Sequence variants of a minibinder against a bacterial PqqD family protein

The target is a bacterial PqqD family protein: MATPARIATDTTLTISSDAVSTSTPGETVILDPASGKYFGLDGVGTRVWELLQTAPTYGTVVATIVDEYDVDADTCERDVRALLVDLRDRGLVRFEGESA

The starting binder is: DELFDEVIEFNLSKKYRRGIFTTKDGPRLGILYFKGSTRGYLIFFGEALKDKKIRKEIDELAKKIDAKLLLEGDNFIIYQIDKNSPITNYLLQ

Backbone model:
């Protein structure tokens, strides 16, 4: 069976233990010291990164952001998913659950 | 290596400029600025940071440019700077 093209709602999202981050109001800087890569998040992205610290499910993250921000739910889901896929591709987040 | 991207209000993993500078014998230096922000970030990283002489030189630079320490570890240091800092102008050329 092929893997899903999307993130399943019950997928647990964990951040890399190798990443370090610090935040100022509305801005987050993330560094992976092993690779020397660094990244910035702001606005909703800062909030998503904060939520990821508790290893939430994808569904929980989307629901939380939709509830906290006055944005269209379909747009929110798409943008959150795009962000999470980007973070995974950078090695900052791991998608768990379906491969357990 | 993407230098400048379109600002996207909600999901902006790309609304900042960044660059990496590598010295021959020193730590790597990264810089990051968010579009529309007055804050910038200097990121020093690499094993050279374990050398106390290099750490002292960085501490002295930070004082000279009025950089604010945000986080540090054995192989990284992150400072906040003013976007209008002289080092900002130099690095963003």
């Amino acid at each position: 069976m092929a893997t899903p093209a999307r993130i399943a709602t019950d997928t647990t999202l964990t951040i890399s233990s190798d990443a370090v981050s610090t935040s100022t109001p509305g801005e987050t800087v993330i560094l992976d010291p092993a690779s020397g890569k660094y990244f910035g998040l702001d606005g909703v992205g800062t909030r998503v990164w904060e939520l990821l610290q508790t290893a939430p499910t994808y569904g929980t993250v989307v629901a939380t952001i939709v509830d906290e921000y006055d944005v269209d739910a379909d747009t929110c889901e798409r943008d959150v998913r795009a962000l999470l896929v980007d973070l995974r591709d950078r090695g900052l987040v791991r998608f768990e659950g379906e491969s357990a | 290596d993407e230098l400048f991207d379109e600002v996207i209000e909600f999901n902006l993993s790309k609304k900042y400029r960044r660059g990496i500078f590598t010295t021959k014998d020193g730590p790597r230096l990264g810089i990051l600025y968010f579009k529309g922000s007055t804050r910038g970030y200097l990121i020093f990283f690499g094993e050279a940071l374990k050398d106390k002489k290099i750490r002292k030189e960085i501490d002295e630079l930070a004082k000279k440019i009025d950089a604010k320490l945000l986080l540090e570890g054995d192989n990284f240091i992150i400072y906040q700077i003013d976007k209008n800092s002289p080092i900002t102008n130099y690095l963003l050329q």

Every structure and binding effect described here is computed rather than measured.

The first variant mutates the binder from F to Y at position 34 and Y to Q at position 41. It is predicted to bind far more weakly than the starting design, which serves as the reference, the best design so far. Originally, loop residue F34 lies against target E27, G40, L41 and D42, while strand residue Y41 hydrogen-bonds to target T24 and E27. The variant cannot be placed reliably, and neither mutation can be blamed alone.

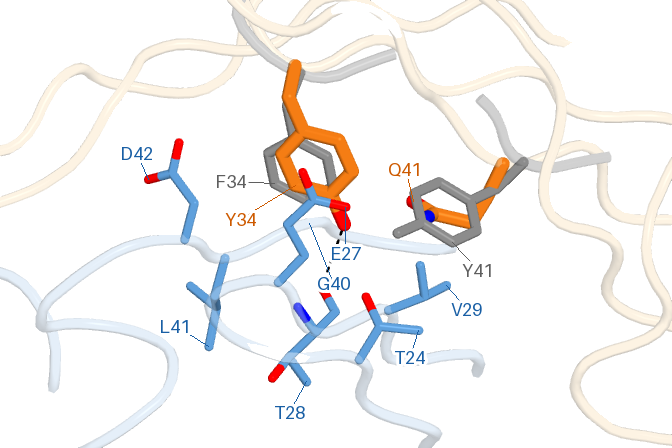
F to Y at position 34 and Y to Q at position 41, with old side chains gray, new ones orange and target residues, including T24, E27 and G40, blue. Throughout, dashed lines are the polar contacts of just the one model drawn; some don't hold up in repeat predictions, and the text doesn't count them.

Against the reference, R to L at position 28 with F to V at position 45 is predicted to make a better binder. Neither residue at position 28 holds a target contact. On a binder strand, the smaller V45 keeps target L31 but trades G36 and Y38 for P33. The binder shifts, and its L3 replaces F10 against target V44 and D79. Reduced bulk may permit a better fit, although the mutations' effects are not separated. This variant becomes the reference.

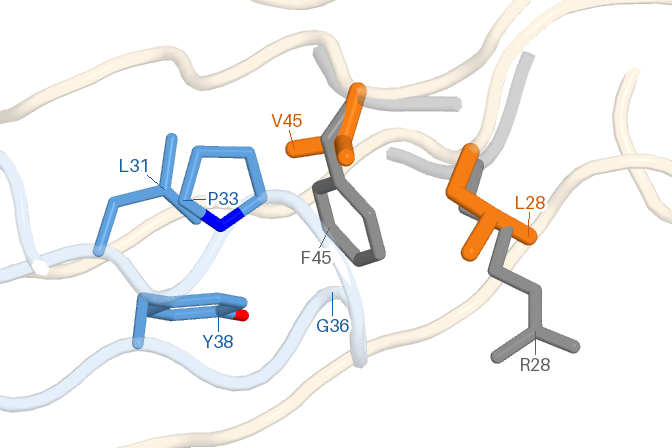
F to V at position 45 and R to L at position 28, with target L31, P33, G36 and Y38.

With E to D at position 9 and L to K at position 70, predicted affinity sinks far below the reference. Binder E9 only grazes the target, whereas L70 rests on target T22 and T24. No dependable arrangement emerges, perhaps because charged lysine covers these threonines poorly.

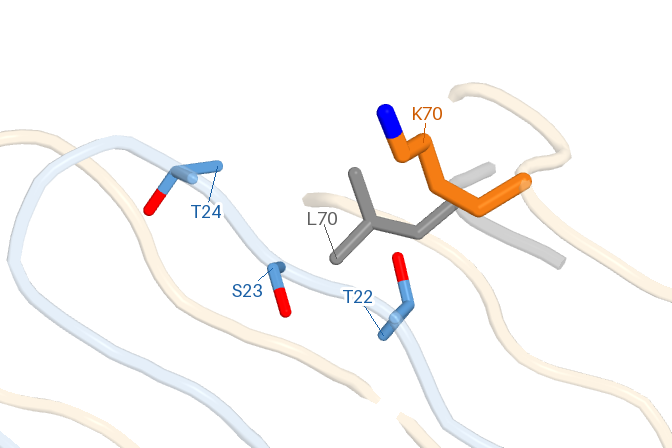
L to K at position 70, with target T22, S23 and T24.

Mutating L to W at position 32 and L to V at position 70 greatly weakens modelled binding. Binder W32 keeps target Y38 and adds G40, but V70 loses target T24, and binder R39 lets go of T24 and P25. Either uncovering T24 or accommodating tryptophan could be costly.

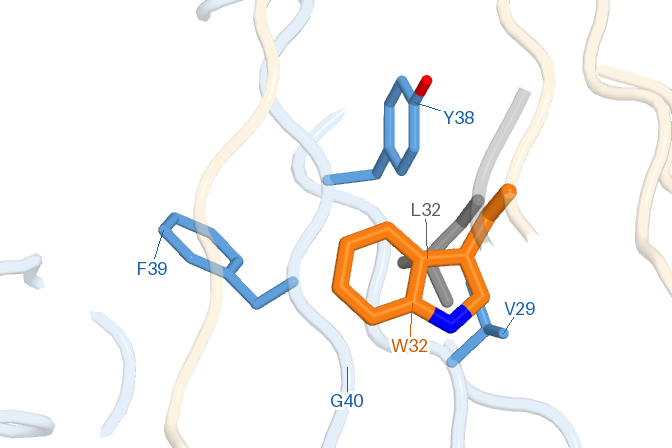
L to W at position 32, with target V29, Y38, F39 and G40.

In the calculations, L to K at position 3 with F to E at position 34 weakens binding sharply. Binder L3 ordinarily touches target V44 and D79, and F34 sits by target E27 and D42. The variant has no trustworthy placement; lost hydrophobic packing and repulsion of glutamate by these acids are plausible causes.

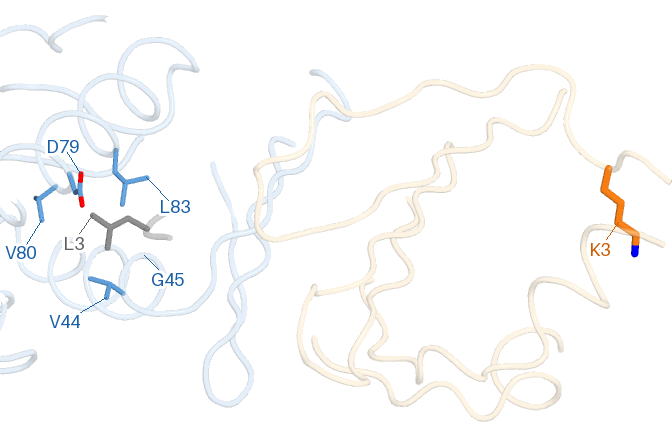
L to K at position 3, laid onto the earlier pose, with target V44, D79 and L83.

The predicted affinity conferred by E to R at position 9 and F to Y at position 34 trails the reference by a wide margin. Binder R9 finds no stable partner. Y34 hydrogen-bonds to the backbone of target T28 and L41, but the binder shifts and its L3 leaves target V44 and D79. New hydrogen bonds need not pay for packing lost elsewhere.

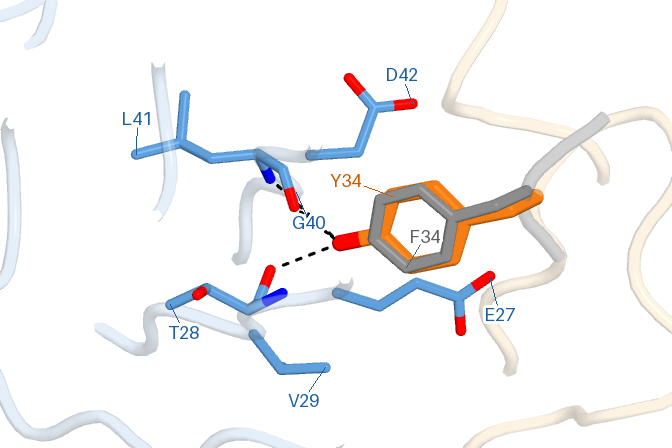
F to Y at position 34, with target E27, T28, G40 and L41.

A variant with E to A at position 9 and R to N at position 39 is expected to bind about as strongly as the reference, which stays in place. Binder A9 gives up only glancing contacts. N39, however, loses arginine's salt bridge to target E27 and hydrogen bonds to T24 and P25. These polar interactions may be worth little because water competes for them.

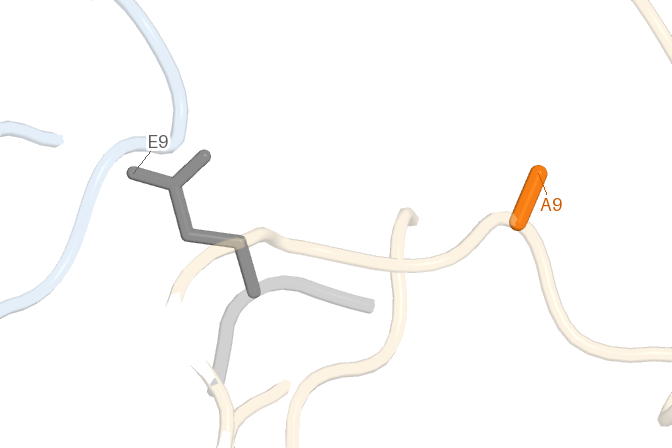
E to A at position 9, with the old binder laid onto the new pose and no target residue close enough to draw.

Against the reference, F to T at position 34 with F to V at position 76 is predicted to leave a much poorer binder. T34 retains only target E27, and V76 keeps target V20 but loses L31. The backbone hydrogen bond from binder I31 to target Y38 also disappears. The smaller side chains seem unable to span the surfaces the rings cover.

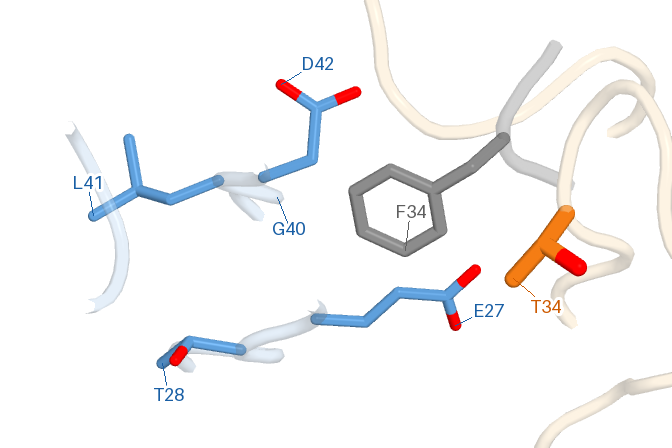
F to T at position 34, with target E27, G40, L41 and D42.

With D to K at position 1 and V to S at position 7, computed affinity stays roughly level, and neither mutation is kept. Binder K1 just brushes target D79. S7 exchanges packing against target F39 for a hydrogen bond to the G40 backbone, while binder F4 gains target G45. The gains and losses may cancel.

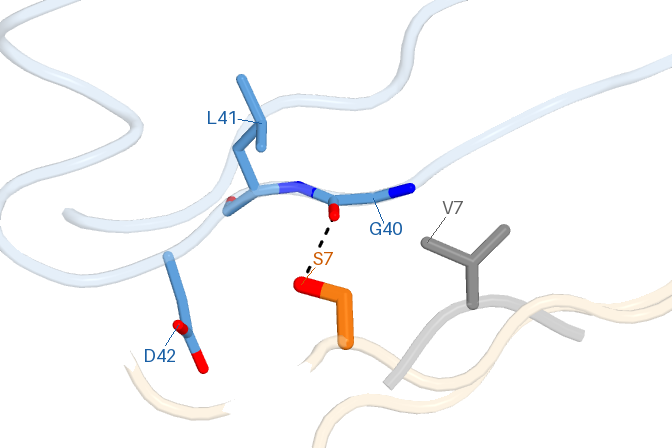
V to S at position 7, with the old binder laid onto the new pose beside target G40, L41 and D42.

Mutating F to R at position 34 and I to M at position 43 severely weakens predicted binding. In the reference, binder I43 rests against target L31 and Y38. Both replacements are flexible and might pack less snugly, but the modelled complex is too uncertain to show this.

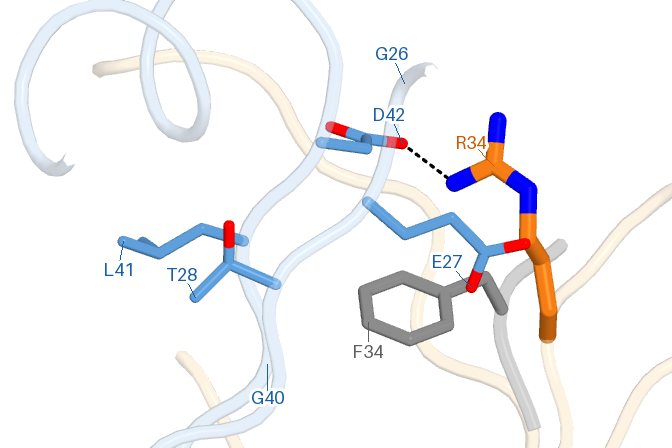
F to R at position 34, with target E27, G40, L41 and D42.

In the calculations, E to Y at position 9 with F to N at position 34 makes binding much weaker. Binder Y9 gains target Y38, and N34 hydrogen-bonds to target E27 and D42. Yet the packing on target G40 and L41 is gone, the binder moves, and its L3 disengages. Polar bonds appear to be a poor substitute for the ring.

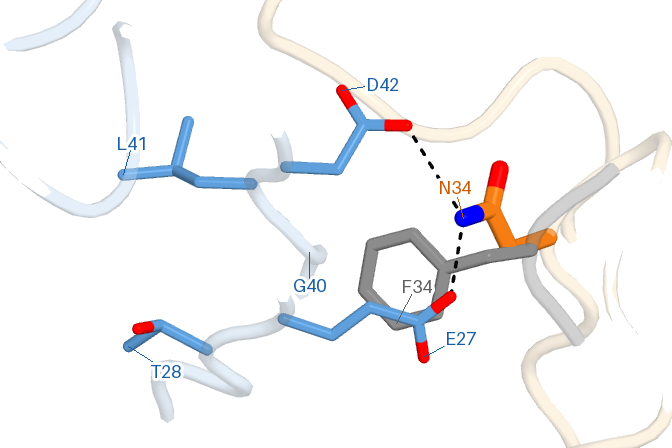
F to N at position 34, with target E27, G40, L41 and D42.

The expected affinity with F to S at position 34 and I to T at position 78 falls far short of the reference. Binder I78 normally leans on target T22. Both mutations remove hydrophobic surface, which may explain why no convincing complex forms.

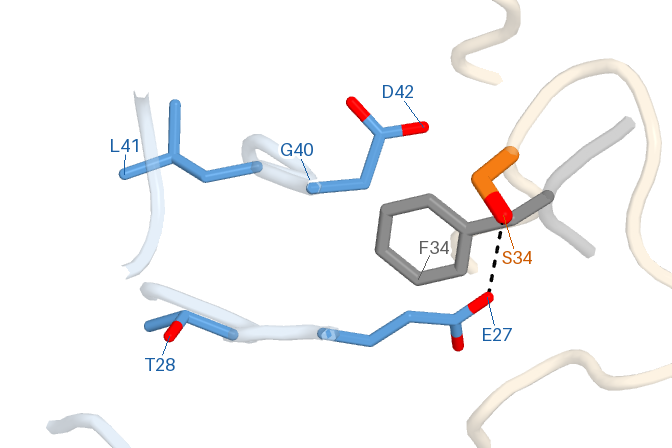
F to S at position 34, with target E27, G40, L41 and D42.

A variant with I to A at position 43 and L to R at position 71 is predicted to bind far more weakly. Binder R71 keeps target T22, adds V20 and hydrogen-bonds to the S21 backbone. Meanwhile A43 no longer reaches target L31, and binder I31 loses its hydrogen bond to target Y38. These losses probably outweigh the gains.

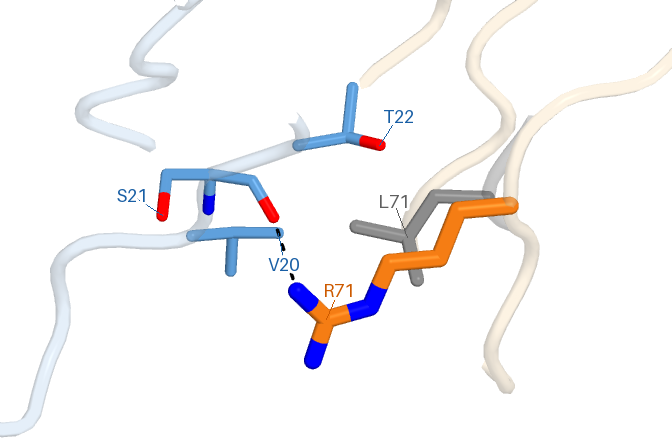
L to R at position 71, with target V20, S21 and T22.

Against the reference, V to L at position 7 with L to Y at position 32 is predicted to give a poorer binder. L7 extends beyond target F39 to L41, D86, L87 and R90, and binder Y32 keeps target Y38. The contacts do not explain the decline.

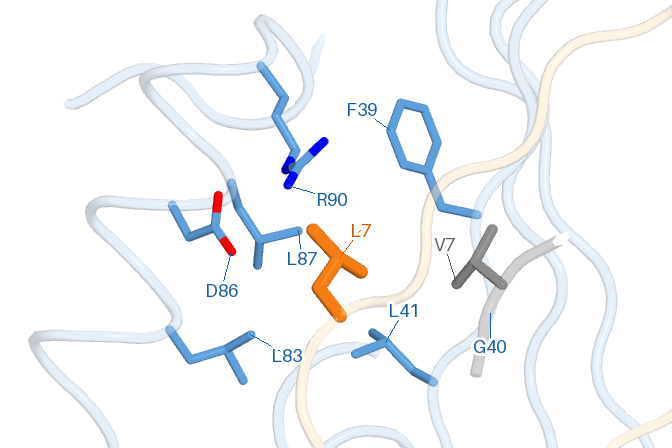
V to L at position 7, with the old binder laid onto the new pose beside target F39, L41, D86, L87 and R90.

With F to Y at position 4 and I to R at position 78, modelled affinity drops far below the reference. Beforehand, binder F4 touches target L83 and binder I78 touches target T22. The variant's placement is unresolved, but a long, charged arginine may fit badly where isoleucine packs.

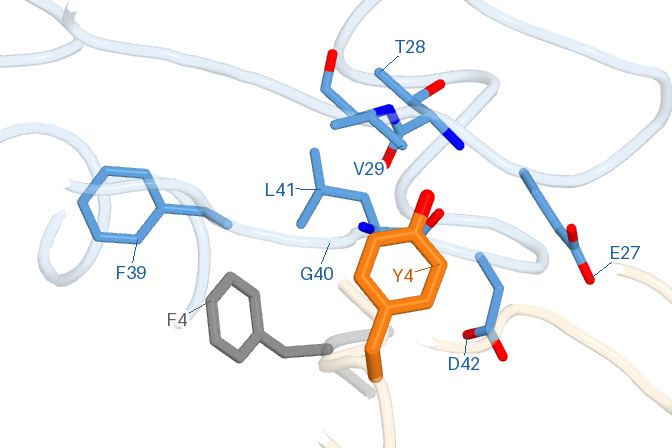
F to Y at position 4, laid onto the earlier pose, with target E27, F39, G40 and D42.

Mutating F to A at position 34 and L to V at position 71 greatly reduces predicted binding. Binder V71 still meets target T22, but A34 merely skims target E27. The binder shifts, its V7 leaving target F39 and its V45 leaving target P33. Loss of the ring is the likelier cause.

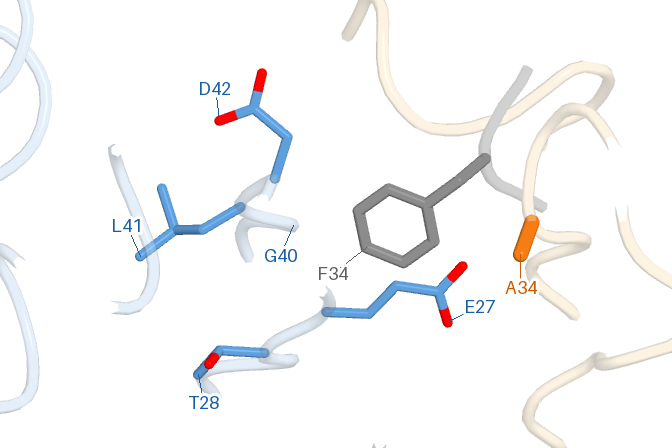
F to A at position 34, with target E27, G40, L41 and D42.

In the calculations, F to E at position 34 with N to W at position 75 weakens binding drastically. Binder loop residue N75 has only marginal contact with target P33, and the variant cannot be positioned with confidence. Glutamate near target E27 and D42 is again suspect, though tryptophan's bulk may contribute.

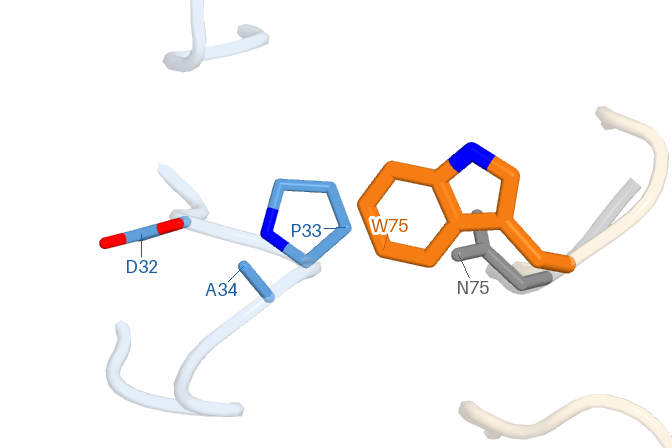
N to W at position 75, laid onto the earlier pose, with target D32, P33 and A34.

The computed affinity conferred by F to M at position 76 and Q to Y at position 80 lags far behind the reference. Binder F76 covers target V20 and L31, while Q80, on the same strand, scarcely reaches target T24. Without a reliable structure, lost aromatic packing and crowding by tyrosine both remain possible.

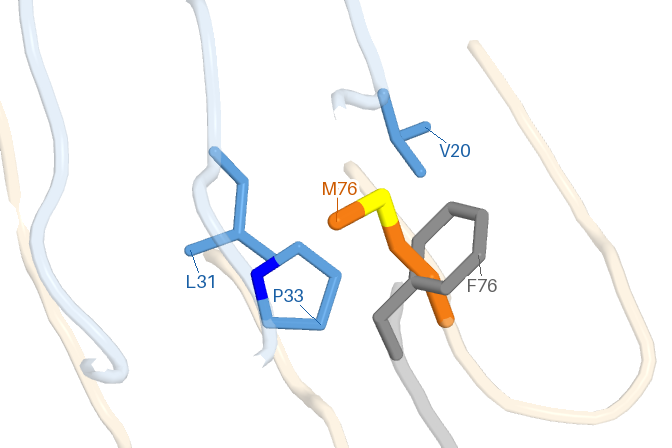
F to M at position 76, with target V20, L31 and P33.

A variant with F to Y at both positions 4 and 76 is predicted to bind more strongly and becomes the reference. Binder Y4 keeps L83 on a target helix, adds D79 and hydrogen-bonds to D86, while Y76 preserves packing against target V20 and L31. The added hydrogen bond is an attractive explanation, though neither mutation is tested alone. Since Y4 is accommodated here, arginine at position 78 probably accounts for the earlier loss when those two are paired.

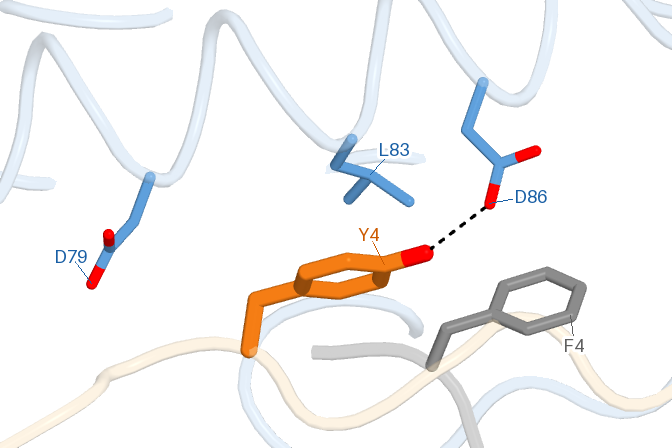
F to Y at position 4, with the old binder laid onto the new pose beside target D79, L83 and D86.

This variant is the best overall and is predicted to bind far better than the starting design. It carries F to Y at positions 4 and 76, R to L at position 28 and F to V at position 45: DELYDEVIEFNLSKKYRRGIFTTKDGPLLGILYFKGSTRGYLIFVGEALKDKKIRKEIDELAKKIDAKLLLEGDNYIIYQIDKNSPITNYLLQ

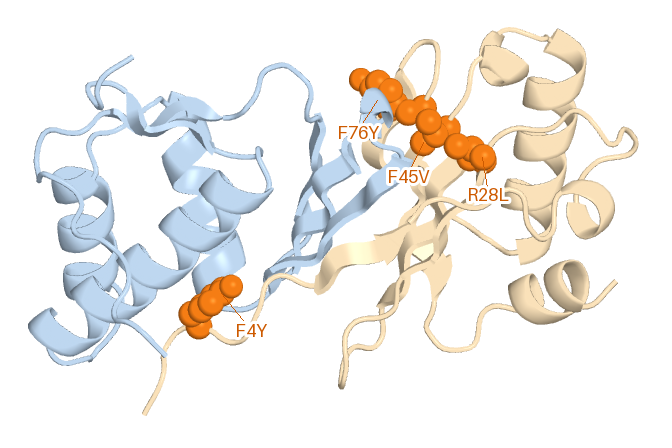
The final complex, with the target pale blue, the binder pale orange and side chains that differ from the start as orange spheres.

The predictions favor a binder that covers the target's strands with well-fitted, largely hydrophobic side chains. Binder L32 and I43 meet target Y38, a compact V45 meets target L31 and P33, and L70, L71 and I78 gather around target T22. An aromatic ring at position 76 suits target V20 and L31, while binder Y41 both packs and hydrogen-bonds at target T24 and E27. The most consistent preference is phenylalanine at position 34, against target E27 and G40 to D42. Every variant replacing it fares far worse, even with tyrosine, although each carries another mutation.

Near the binder's N terminus, the favored design sets hydrophobic L3 against target V44, Y4 against target L83 and D86, and V7 against target F39. Binder I8, F10 and L12 pair their backbone with target G40, Y38 and G36. Binder E9 and R39 form salt bridges in the final complex, yet an earlier variant replaces both with little predicted effect. The predictions argue against adding charge at hydrophobic contacts, enlarging position 32, shrinking position 43, or gaining hydrogen bonds at the expense of packing around positions 34 and 43.